Scientist: The target is a ProQ/FinO family protein from Morganellaceae: MAKHWTIFNEPEAKPLMIGIKEVMIAEVKDKGLDIPESHIKQGLRSYISRKTYLKALTLGGNRFDMNGRPKGEITPQQQALAKQMLVEWAKKIAM

The starting nanobody, numbered sequentially like the target, is: AVQLQASGGGFVQPGGSLRLSCAASGFTSSSYAMGWFRQAPGKEREFVSAIFGSSGTAYYADSVKGRFTISRDNSKNTVYLQMNSLRAEDTATYYCAAGLLPYKYDYAYEYWGQGTQVTVSS

Folding the sequences together gives this model.
């Protein structure tokens, strides 16, 4: 999936749009790409599990589609939840 | 082998209560984000709640805040969902899941249980 959508290879993680999985699946079907749904899910899981992704959520701002176009925003509630997740992650490392 | 076993579902009248259990085997559940999702017929699977971190921090969907409580018992490697003030719209199959972080997206969770049915008859 990184060969087709270069956003996933960029050094800075970008917050992804709500519903990104469904939009990616629809594009694969529309263009006849050889990318199984399981690979899309696994790749998305890997991307959103990065510390740099979680940090990007804490900064707020825009969400992006898989082509790098703005699609929605990080809400203040979502930003606060990301900060809470980052605190708990740091506690796991410190132990 | 990793396994998650959800149980505790049943039939209940509106306003009633149920407690769901998710027993984990093959891994230590306190090392994961443990979540509950639900799916009603003809609807998308939706996030309900998750518990994460050494402190056991809880996360809730807005639709269940104040009514549902997630907890865990590390000695039993089990996570619970206490469901109070149940409504007809809570009727669904409830799934337990495990992932690295308590995101509200189902694809964030790698391991899934079979599910347990909750029916709230109005």
């Amino acid at each position: 999936m990184a060969k087709h959508w270069t956003i996933f290879n960029e050094p800075e993680a970008k917050p992804l749009m709500i519903g990104i999985k469904e939009v990616m699946i629809a594009e694969v079907k529309d263009k006849g790409l050889d990318i199984p749904e399981s690979h899309i899910k696994q790749g998305l899981r890997s991307y959103i599990s990065r510390k740099t992704y979680l940090k990007a959520l804490t900064l707020g701002g825009n969400r992006f589609d898989m082509n790098g176009r703005p699609k929605g925003e990080i809400t203040p509630q979502q930003q606060a939840l990301a900060k809470q997740m980052l605190v708990e992650w740091a506690k796991k490392i410190a132990m | 082998a990793v396994q998650l076993q959800a149980s505790g579902g049943g039939f209940v009248q509106p306003g009633g209560s149920l407690r769901l259990s998710c027993a984990a085997s093959g891994f230590t559940s306190s090392s994961y984000a443990m979540g509950w999702f639900r799916q009603a017929p003809g609807k998308e699977r939706e996030f309900v709640s998750a518990i994460f971190g050494s402190s056991g921090t809880a996360y809730y969907a807005d639709s269940v805040k104040g009514r549902f409580t997630i907890s865990r018992d590390n000695s039993k490697n089990t996570v619970y969902l206490q469901m109070n003030s149940l409504r007809a719209e809570d009727t669904a199959t409830y799934y337990c899941a495990a992932g690295l972080l308590p995101y509200k997206y189902d694809y964030a969770y790698e391991y899934w249980g079979q599910g347990t049915q909750v029916t709230v008859s109005s």

Colleague: All structures and effects on binding here are a model's presumably reasonable guesses, not measurements.

Scientist: Is the binder's T57S/Y105Q variant worth pursuing?

Colleague: Yes, it is predicted to bind better and becomes the baseline. In CDR2, T57 rests against target Q84 and hydrogen-bonds to target E88, whereas serine only grazes E88. In CDR3, glutamine loosens the tyrosine's contact with target I18. These thinner contacts don't explain the gain.

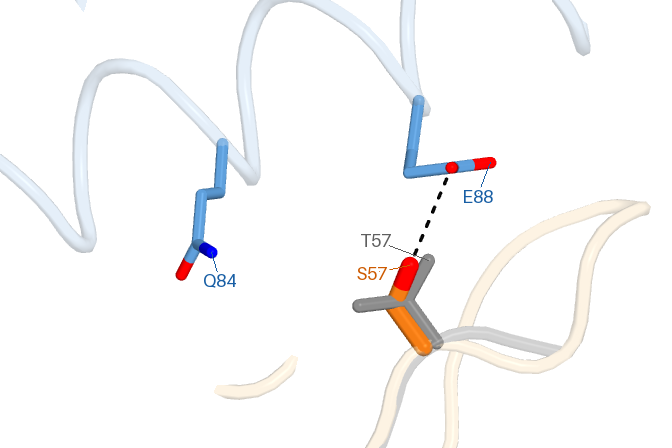
T57S beside target Q84 and E88, with the old side chain gray, the new one orange and target residues blue. In every panel, a dashed line is a polar contact in that particular model; only those that persist from model to model count as bonds in the text.

Scientist: True or false: relative to the baseline, Y103R/D106E/Y107W would favor binding.

Colleague: False; predicted binding falls sharply, with no reliable pose. In the baseline's CDR3, Y103 hydrogen-bonds to the backbone of target I48, D106 forms a salt bridge with target K21, and Y107 lies against target K21, K41, L44 and I48. Any of the substitutions could upset that fit.

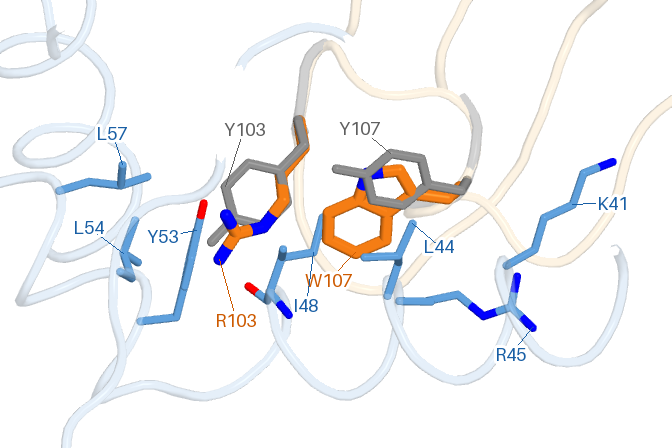
Y107W and Y103R laid onto the earlier pose, near target K41, L44, I48 and L57.

Scientist: Does S57K/L101Q make this a better binder?

Colleague: No, a much worse one in the prediction, which cannot place it confidently. Binder L101, in CDR3, leans on target W89, a ring that probably suits polar glutamine poorly. The lysine, introduced near target E88, may share the blame.

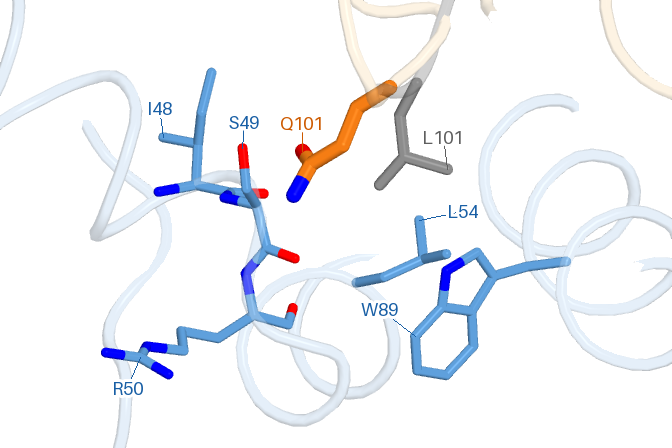
L101Q laid onto the earlier pose, near target S49, L54 and W89.

Scientist: Can I order Y32R/L101I without worrying about losing binding?

Colleague: Yes, binding is expected to improve, and this is the new baseline. Isoleucine keeps a hydrophobic contact with target W89, while neither residue at CDR1 position 32 steadily touches the target. Binder S55 gains a hydrogen bond to target K91, and binder R45 no longer sits near the like-charged target K41. Both shifts may help, but neither substitution can be credited alone.

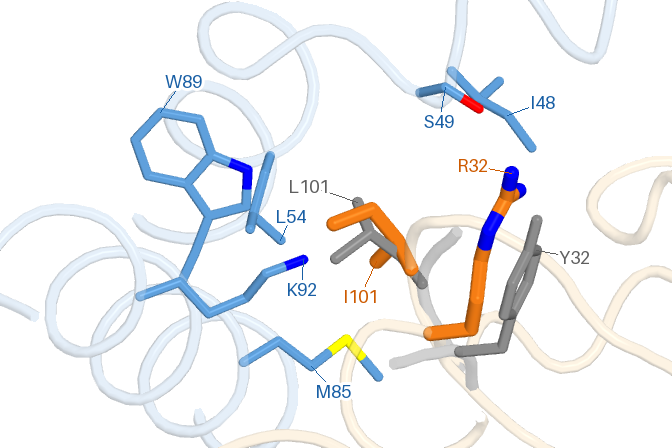
L101I and Y32R, shown with target M85, W89 and K92.

Scientist: Good or bad for binding: S31D/S57G/Y103F?

Colleague: Very bad, as modelled. Phenylalanine keeps the hydrophobic contacts of binder Y103 but lacks the hydroxyl for bonding to the backbone of target I48. Glycine gives up the hydrogen bond that S57 makes to target E88 in this baseline, and binder S55 lets go of target K91. Binder position 31 keeps its backbone bond to target K92. The lost hydrogen bonds plausibly add up.

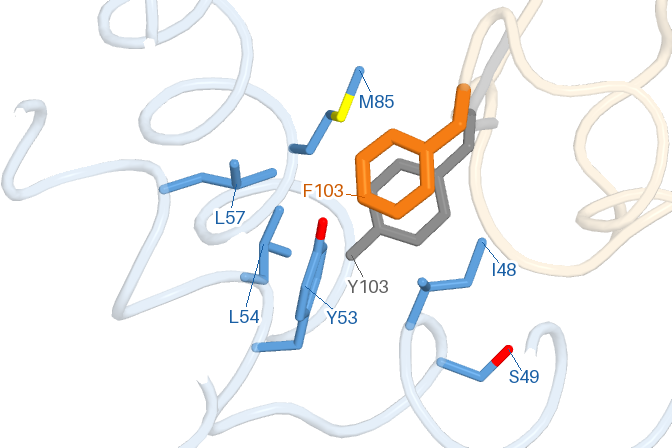
Y103F among target I48, Y53, L54, L57 and M85.

Scientist: Is Y103L/D106W likely to gain or lose affinity?

Colleague: It is predicted to lose a great deal, and no dependable pose emerges. Leucine cannot supply the ring or hydroxyl that binder Y103 presents to target I48, and tryptophan cannot form the salt bridge with target K21. Either loss could matter.

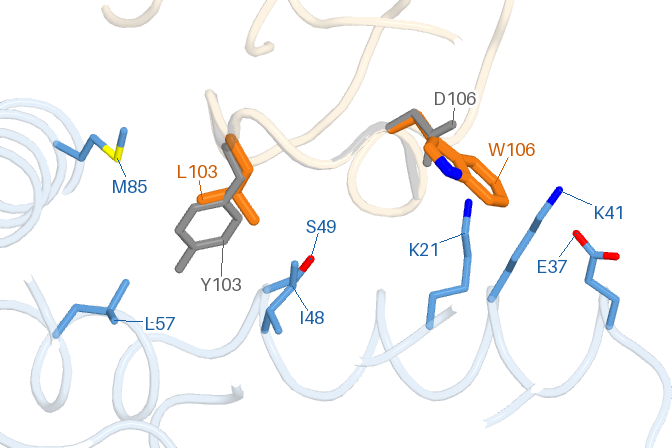
Y103L and D106W laid onto the earlier pose, near target K21, I48 and M85.

Scientist: Is I101F/Y103D worth pursuing?

Colleague: No, it is predicted to bind worse. Binder F101 reaches target L54 and M85 as well as W89, but D103 hardly meets target I48, and binder S55 and S57 lose their hydrogen bonds. New contacts apparently cannot offset the losses, and a short, charged side chain seems ill suited to the tyrosine's hydrophobic site.

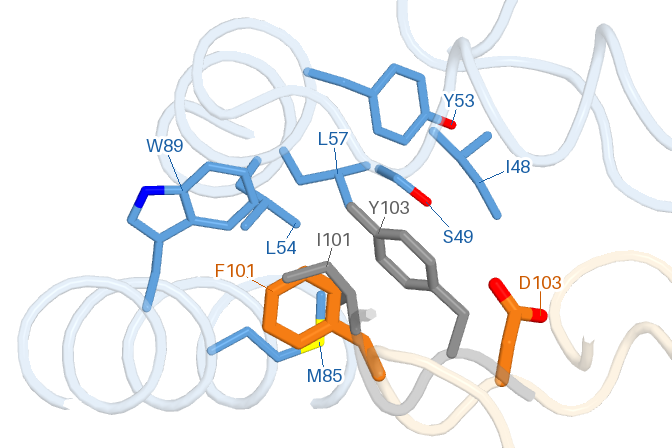
Y103D and I101F with target I48, L54, M85 and W89.

Scientist: True or false: F52L/S57Y/Y59L would favor binding.

Colleague: False; computed binding weakens. Within CDR2, L52 still meets target M85 and E88, but Y57 trades the hydrogen bond to E88 for packing against target L81 and Q84. Binder L59 touches target Q77 and L81, where tyrosine covers L81, Q84 and M85. The baseline's two rings and small serine probably fit this helix better.

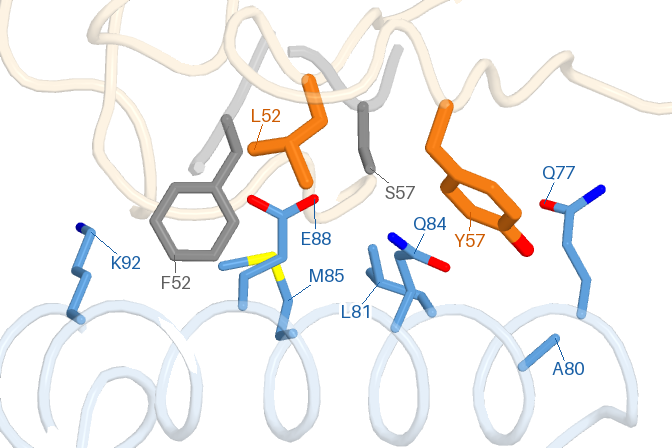
F52L and S57Y with target L81, Q84, M85 and E88.

Scientist: Does A58T/L100V/Q105I make a better binder?

Colleague: Yes, by prediction, and it becomes the baseline. In CDR3, valine settles against target S49, which leucine only brushes. Binder position 58 still just skims target Q84, and position 105 moves its faint contact from target I18 to I48. The valine's fit may help, though this step doesn't isolate it. The gain comes despite binder D106 losing its salt bridge.

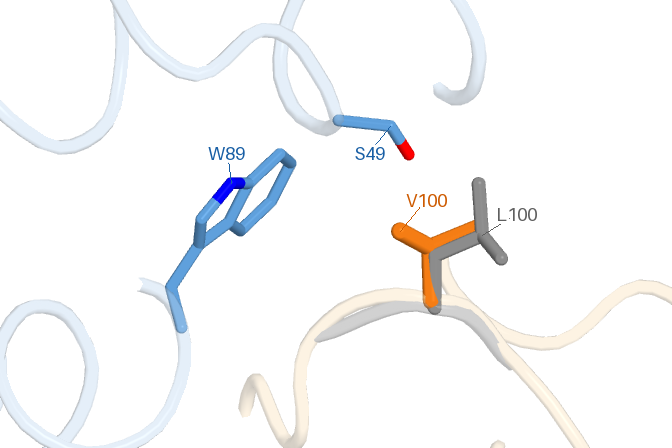
L100V beside target S49 and W89.

Scientist: Can I order Y103V/A108Y without risking binding?

Colleague: No, binding is expected to drop steeply, and the pose is uncertain. Valine is probably too short to replace binder Y103 against target I48, Y53, L57 and M85, and it has no hydroxyl. Binder A108 lies just within reach of target R45 and I48, so a tyrosine there may also crowd the interface.

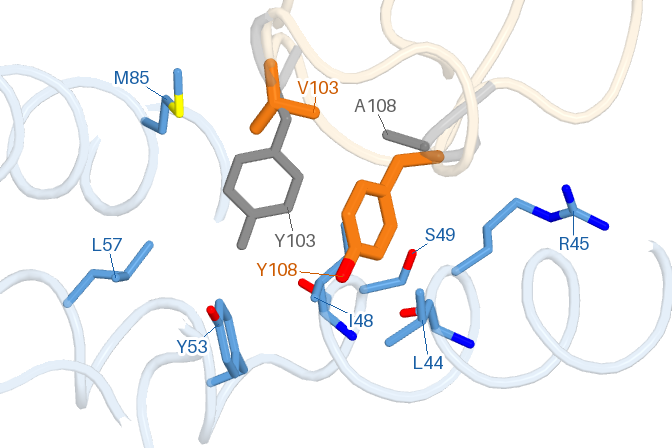
Y103V and A108Y laid onto the earlier pose, near target R45, I48, Y53 and L57.

Scientist: Good or bad for binding: S29F/G53V/V100L?

Colleague: Bad, according to the prediction. Binder position 100 exchanges its packing against target S49 for a backbone hydrogen bond to target K92. Binder V53 loses glycine's slight touch on target E88, and position 29 has no steady contact either way. The salt bridge from binder D106 returns, but S55 loses its bond to target K91 and Y103 leaves target L57, suggesting a poorer overall seating.

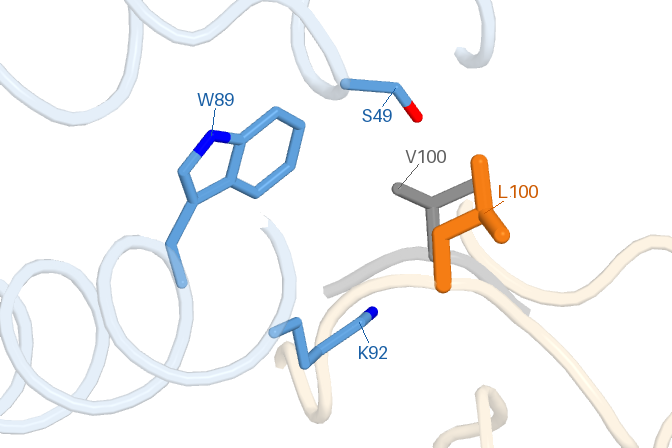
V100L with target S49, W89 and K92.

Scientist: Assess whether V100R/K104Y gains or loses affinity.

Colleague: A large loss is predicted. Binder K104 barely reaches target L81, whereas tyrosine lies against it and Q78 and hydrogen-bonds to target R63. However, R100 leaves target S49, binder F52 and Y59 both come off target M85, and the bond to target K91 goes. The new CDR3 contacts may come at the expense of CDR2.

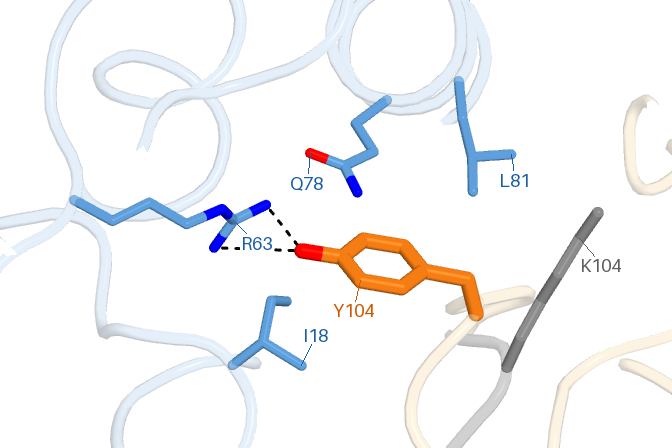
K104Y with target I18, R63, Q78 and L81.

Scientist: Is S57G/I101R/I105L worth pursuing for binding?

Colleague: No, modelled binding is far worse, without a trustworthy pose. Glycine removes the hydroxyl that bonds to target E88, and arginine puts a charge where isoleucine meets target W89. Both look more disruptive than the conservative swap at binder position 105, which only grazes target I48, but the effects aren't separated.

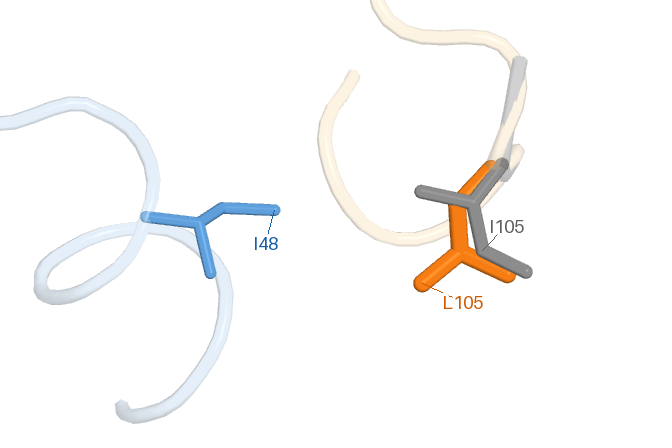
I105L laid onto the earlier pose, beside target I48.

Scientist: True or false: S57I/A108G would favor binding.

Colleague: False; it is predicted to disfavor binding strongly, leaving the placement unsure. Isoleucine adds bulk and cannot reproduce the serine's hydrogen bond to target E88. Glycine removes a methyl group near target R45 and I48 and might make CDR3 floppier.

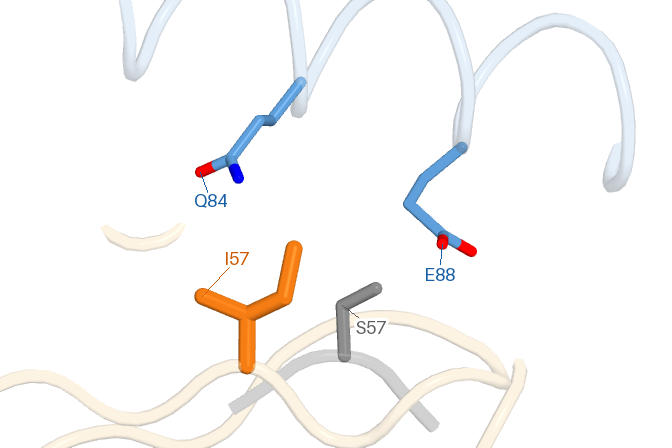
S57I beside target Q84 and E88.

Scientist: Does V100E/E110A make this a better binder?

Colleague: No, a far worse one, as computed. Binder V100 rests on target S49 and E110 on target R45, and neither replacement holds a steady contact. A carboxylate may be unwelcome in the valine's place, or alanine may be too short to reach R45.

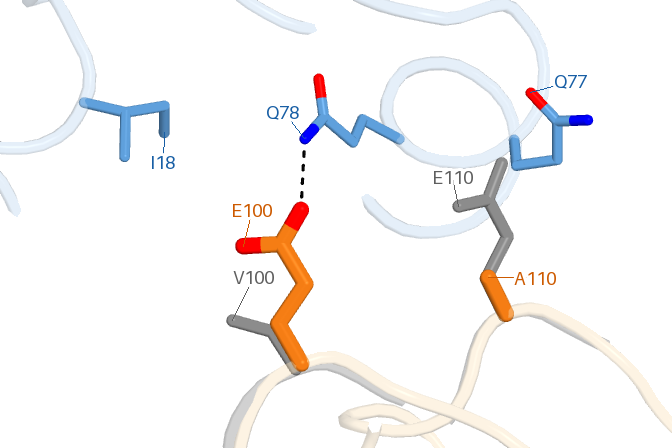
V100E and E110A, with the old binder laid onto the new pose and target I18, Q77 and Q78 drawn.

Scientist: Can I order V100R/E110R without worrying about binding?

Colleague: Yes, predicted binding holds about steady, though the baseline stays as it is. Binder R100 only brushes target S49, R110 still lies against target R45 despite their like charges, and Y103 adds a contact with target L54. So position 110 apparently need not be acidic, and V100R isn't always costly, which cautions against blaming it alone for the V100R/K104Y result.

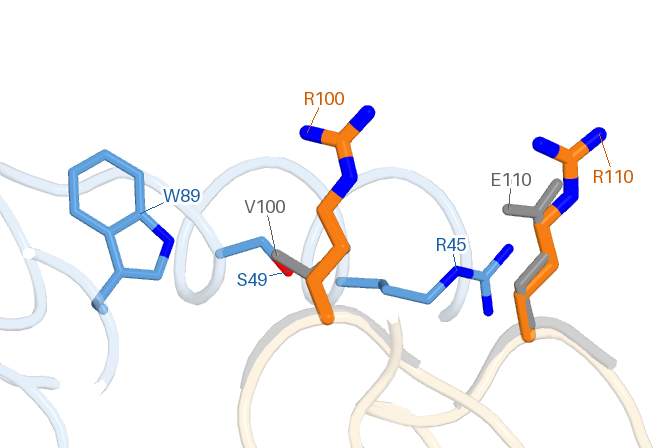
V100R and E110R with target R45, S49 and W89.

Scientist: Good or bad for binding: Y109F/E110R?

Colleague: Very bad in the prediction, with no convincing pose. Binder Y109 lightly touches target R45, against which E110 packs. Since E110R is tolerated alongside V100R, the missing tyrosine hydroxyl or this particular pairing may be responsible. The light contact doesn't explain so large a loss.

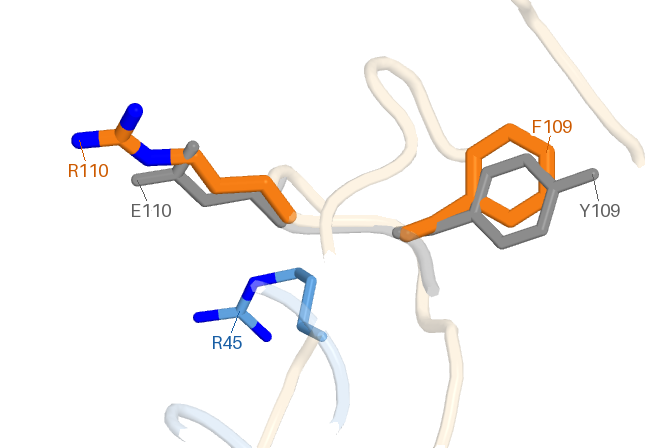
Y109F and E110R laid onto the earlier pose, beside target R45.

Scientist: Is S55G/Y103F/E110D likely to gain or lose affinity?

Colleague: It is expected to lose heavily, and its pose is unresolved. The binder sheds the hydroxyls that bond to target K91 and the backbone of target I48, while aspartate shortens the reach toward target R45. Lost hydrogen bonds are again a plausible cause.

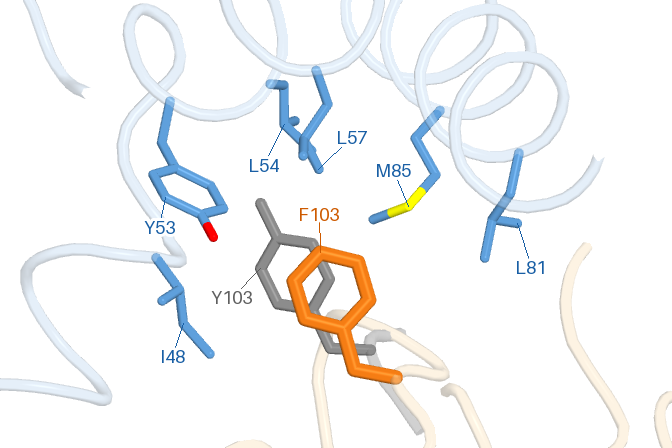
Y103F with target I48, Y53, L57, L81 and M85.

Scientist: Is S29F/V100L/I101F worth pursuing?

Colleague: No, it is predicted to bind worse. Binder F101 spreads beyond target W89 to S49, L54 and M85, while L100 only skims target S49 and F29 makes no steady contact. Binder Y59 gains a hydrogen bond to target Q84, but S55 and S57 lose theirs to target K91 and E88. Those bonds also vanish with I101F/Y103D, so the larger ring may displace CDR2.

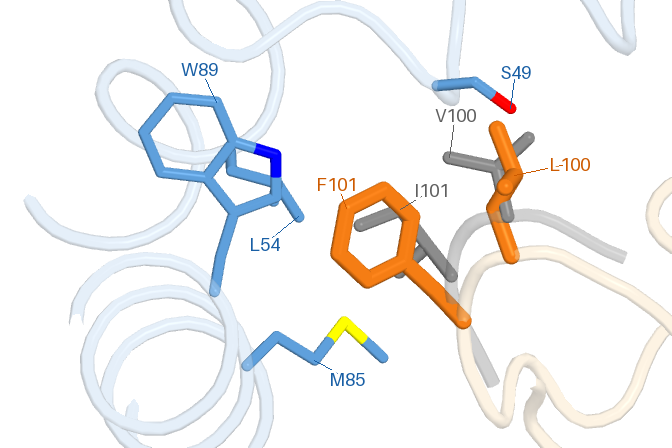
I101F and V100L with target S49, L54, M85 and W89.

Scientist: Which design ranks best overall?

Colleague: The baseline carrying Y32R/T57S/A58T/L100V/L101I/Y105I, which is predicted to bind far better than the start, with a confidently modelled interface: AVQLQASGGGFVQPGGSLRLSCAASGFTSSSRAMGWFRQAPGKEREFVSAIFGSSGSTYYADSVKGRFTISRDNSKNTVYLQMNSLRAEDTATYYCAAGVIPYKIDYAYEYWGQGTQVTVSS

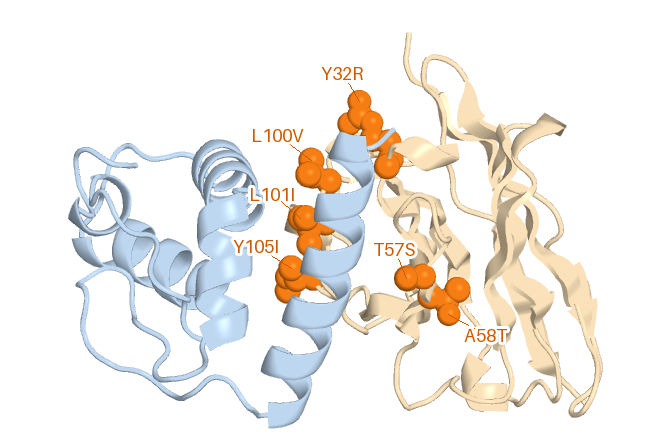
The whole final complex, with the target pale blue, the binder pale orange and side chains that differ from the start as orange spheres.

Scientist: What does this target want from a binder?

Colleague: The predictions favor hydrophobic packing against its helices, secured by well-placed hydroxyls. In CDR3, that means Y103, bonded to the backbone of target I48 and nestled against target Y53, L57 and M85. Every variant replacing it fares worse, although always with other substitutions present. Around it, compact V100, I101 and P102 meet target S49, W89 and M85 respectively, aromatic Y107 covers target K21, K41, L44 and I48, and a long side chain at 110 reaches target R45.

In CDR2, they favor aromatic F52 and Y59 along the target helix bearing L81, M85 and W89, with serines at 55 and 57 bonding to target K91 and E88. The salt bridge to target K21 appears dispensable. The combinations to avoid are those that strip these hydroxyls, put a polar or charged residue at binder position 101, or add bulk that wins local contacts while loosening CDR2.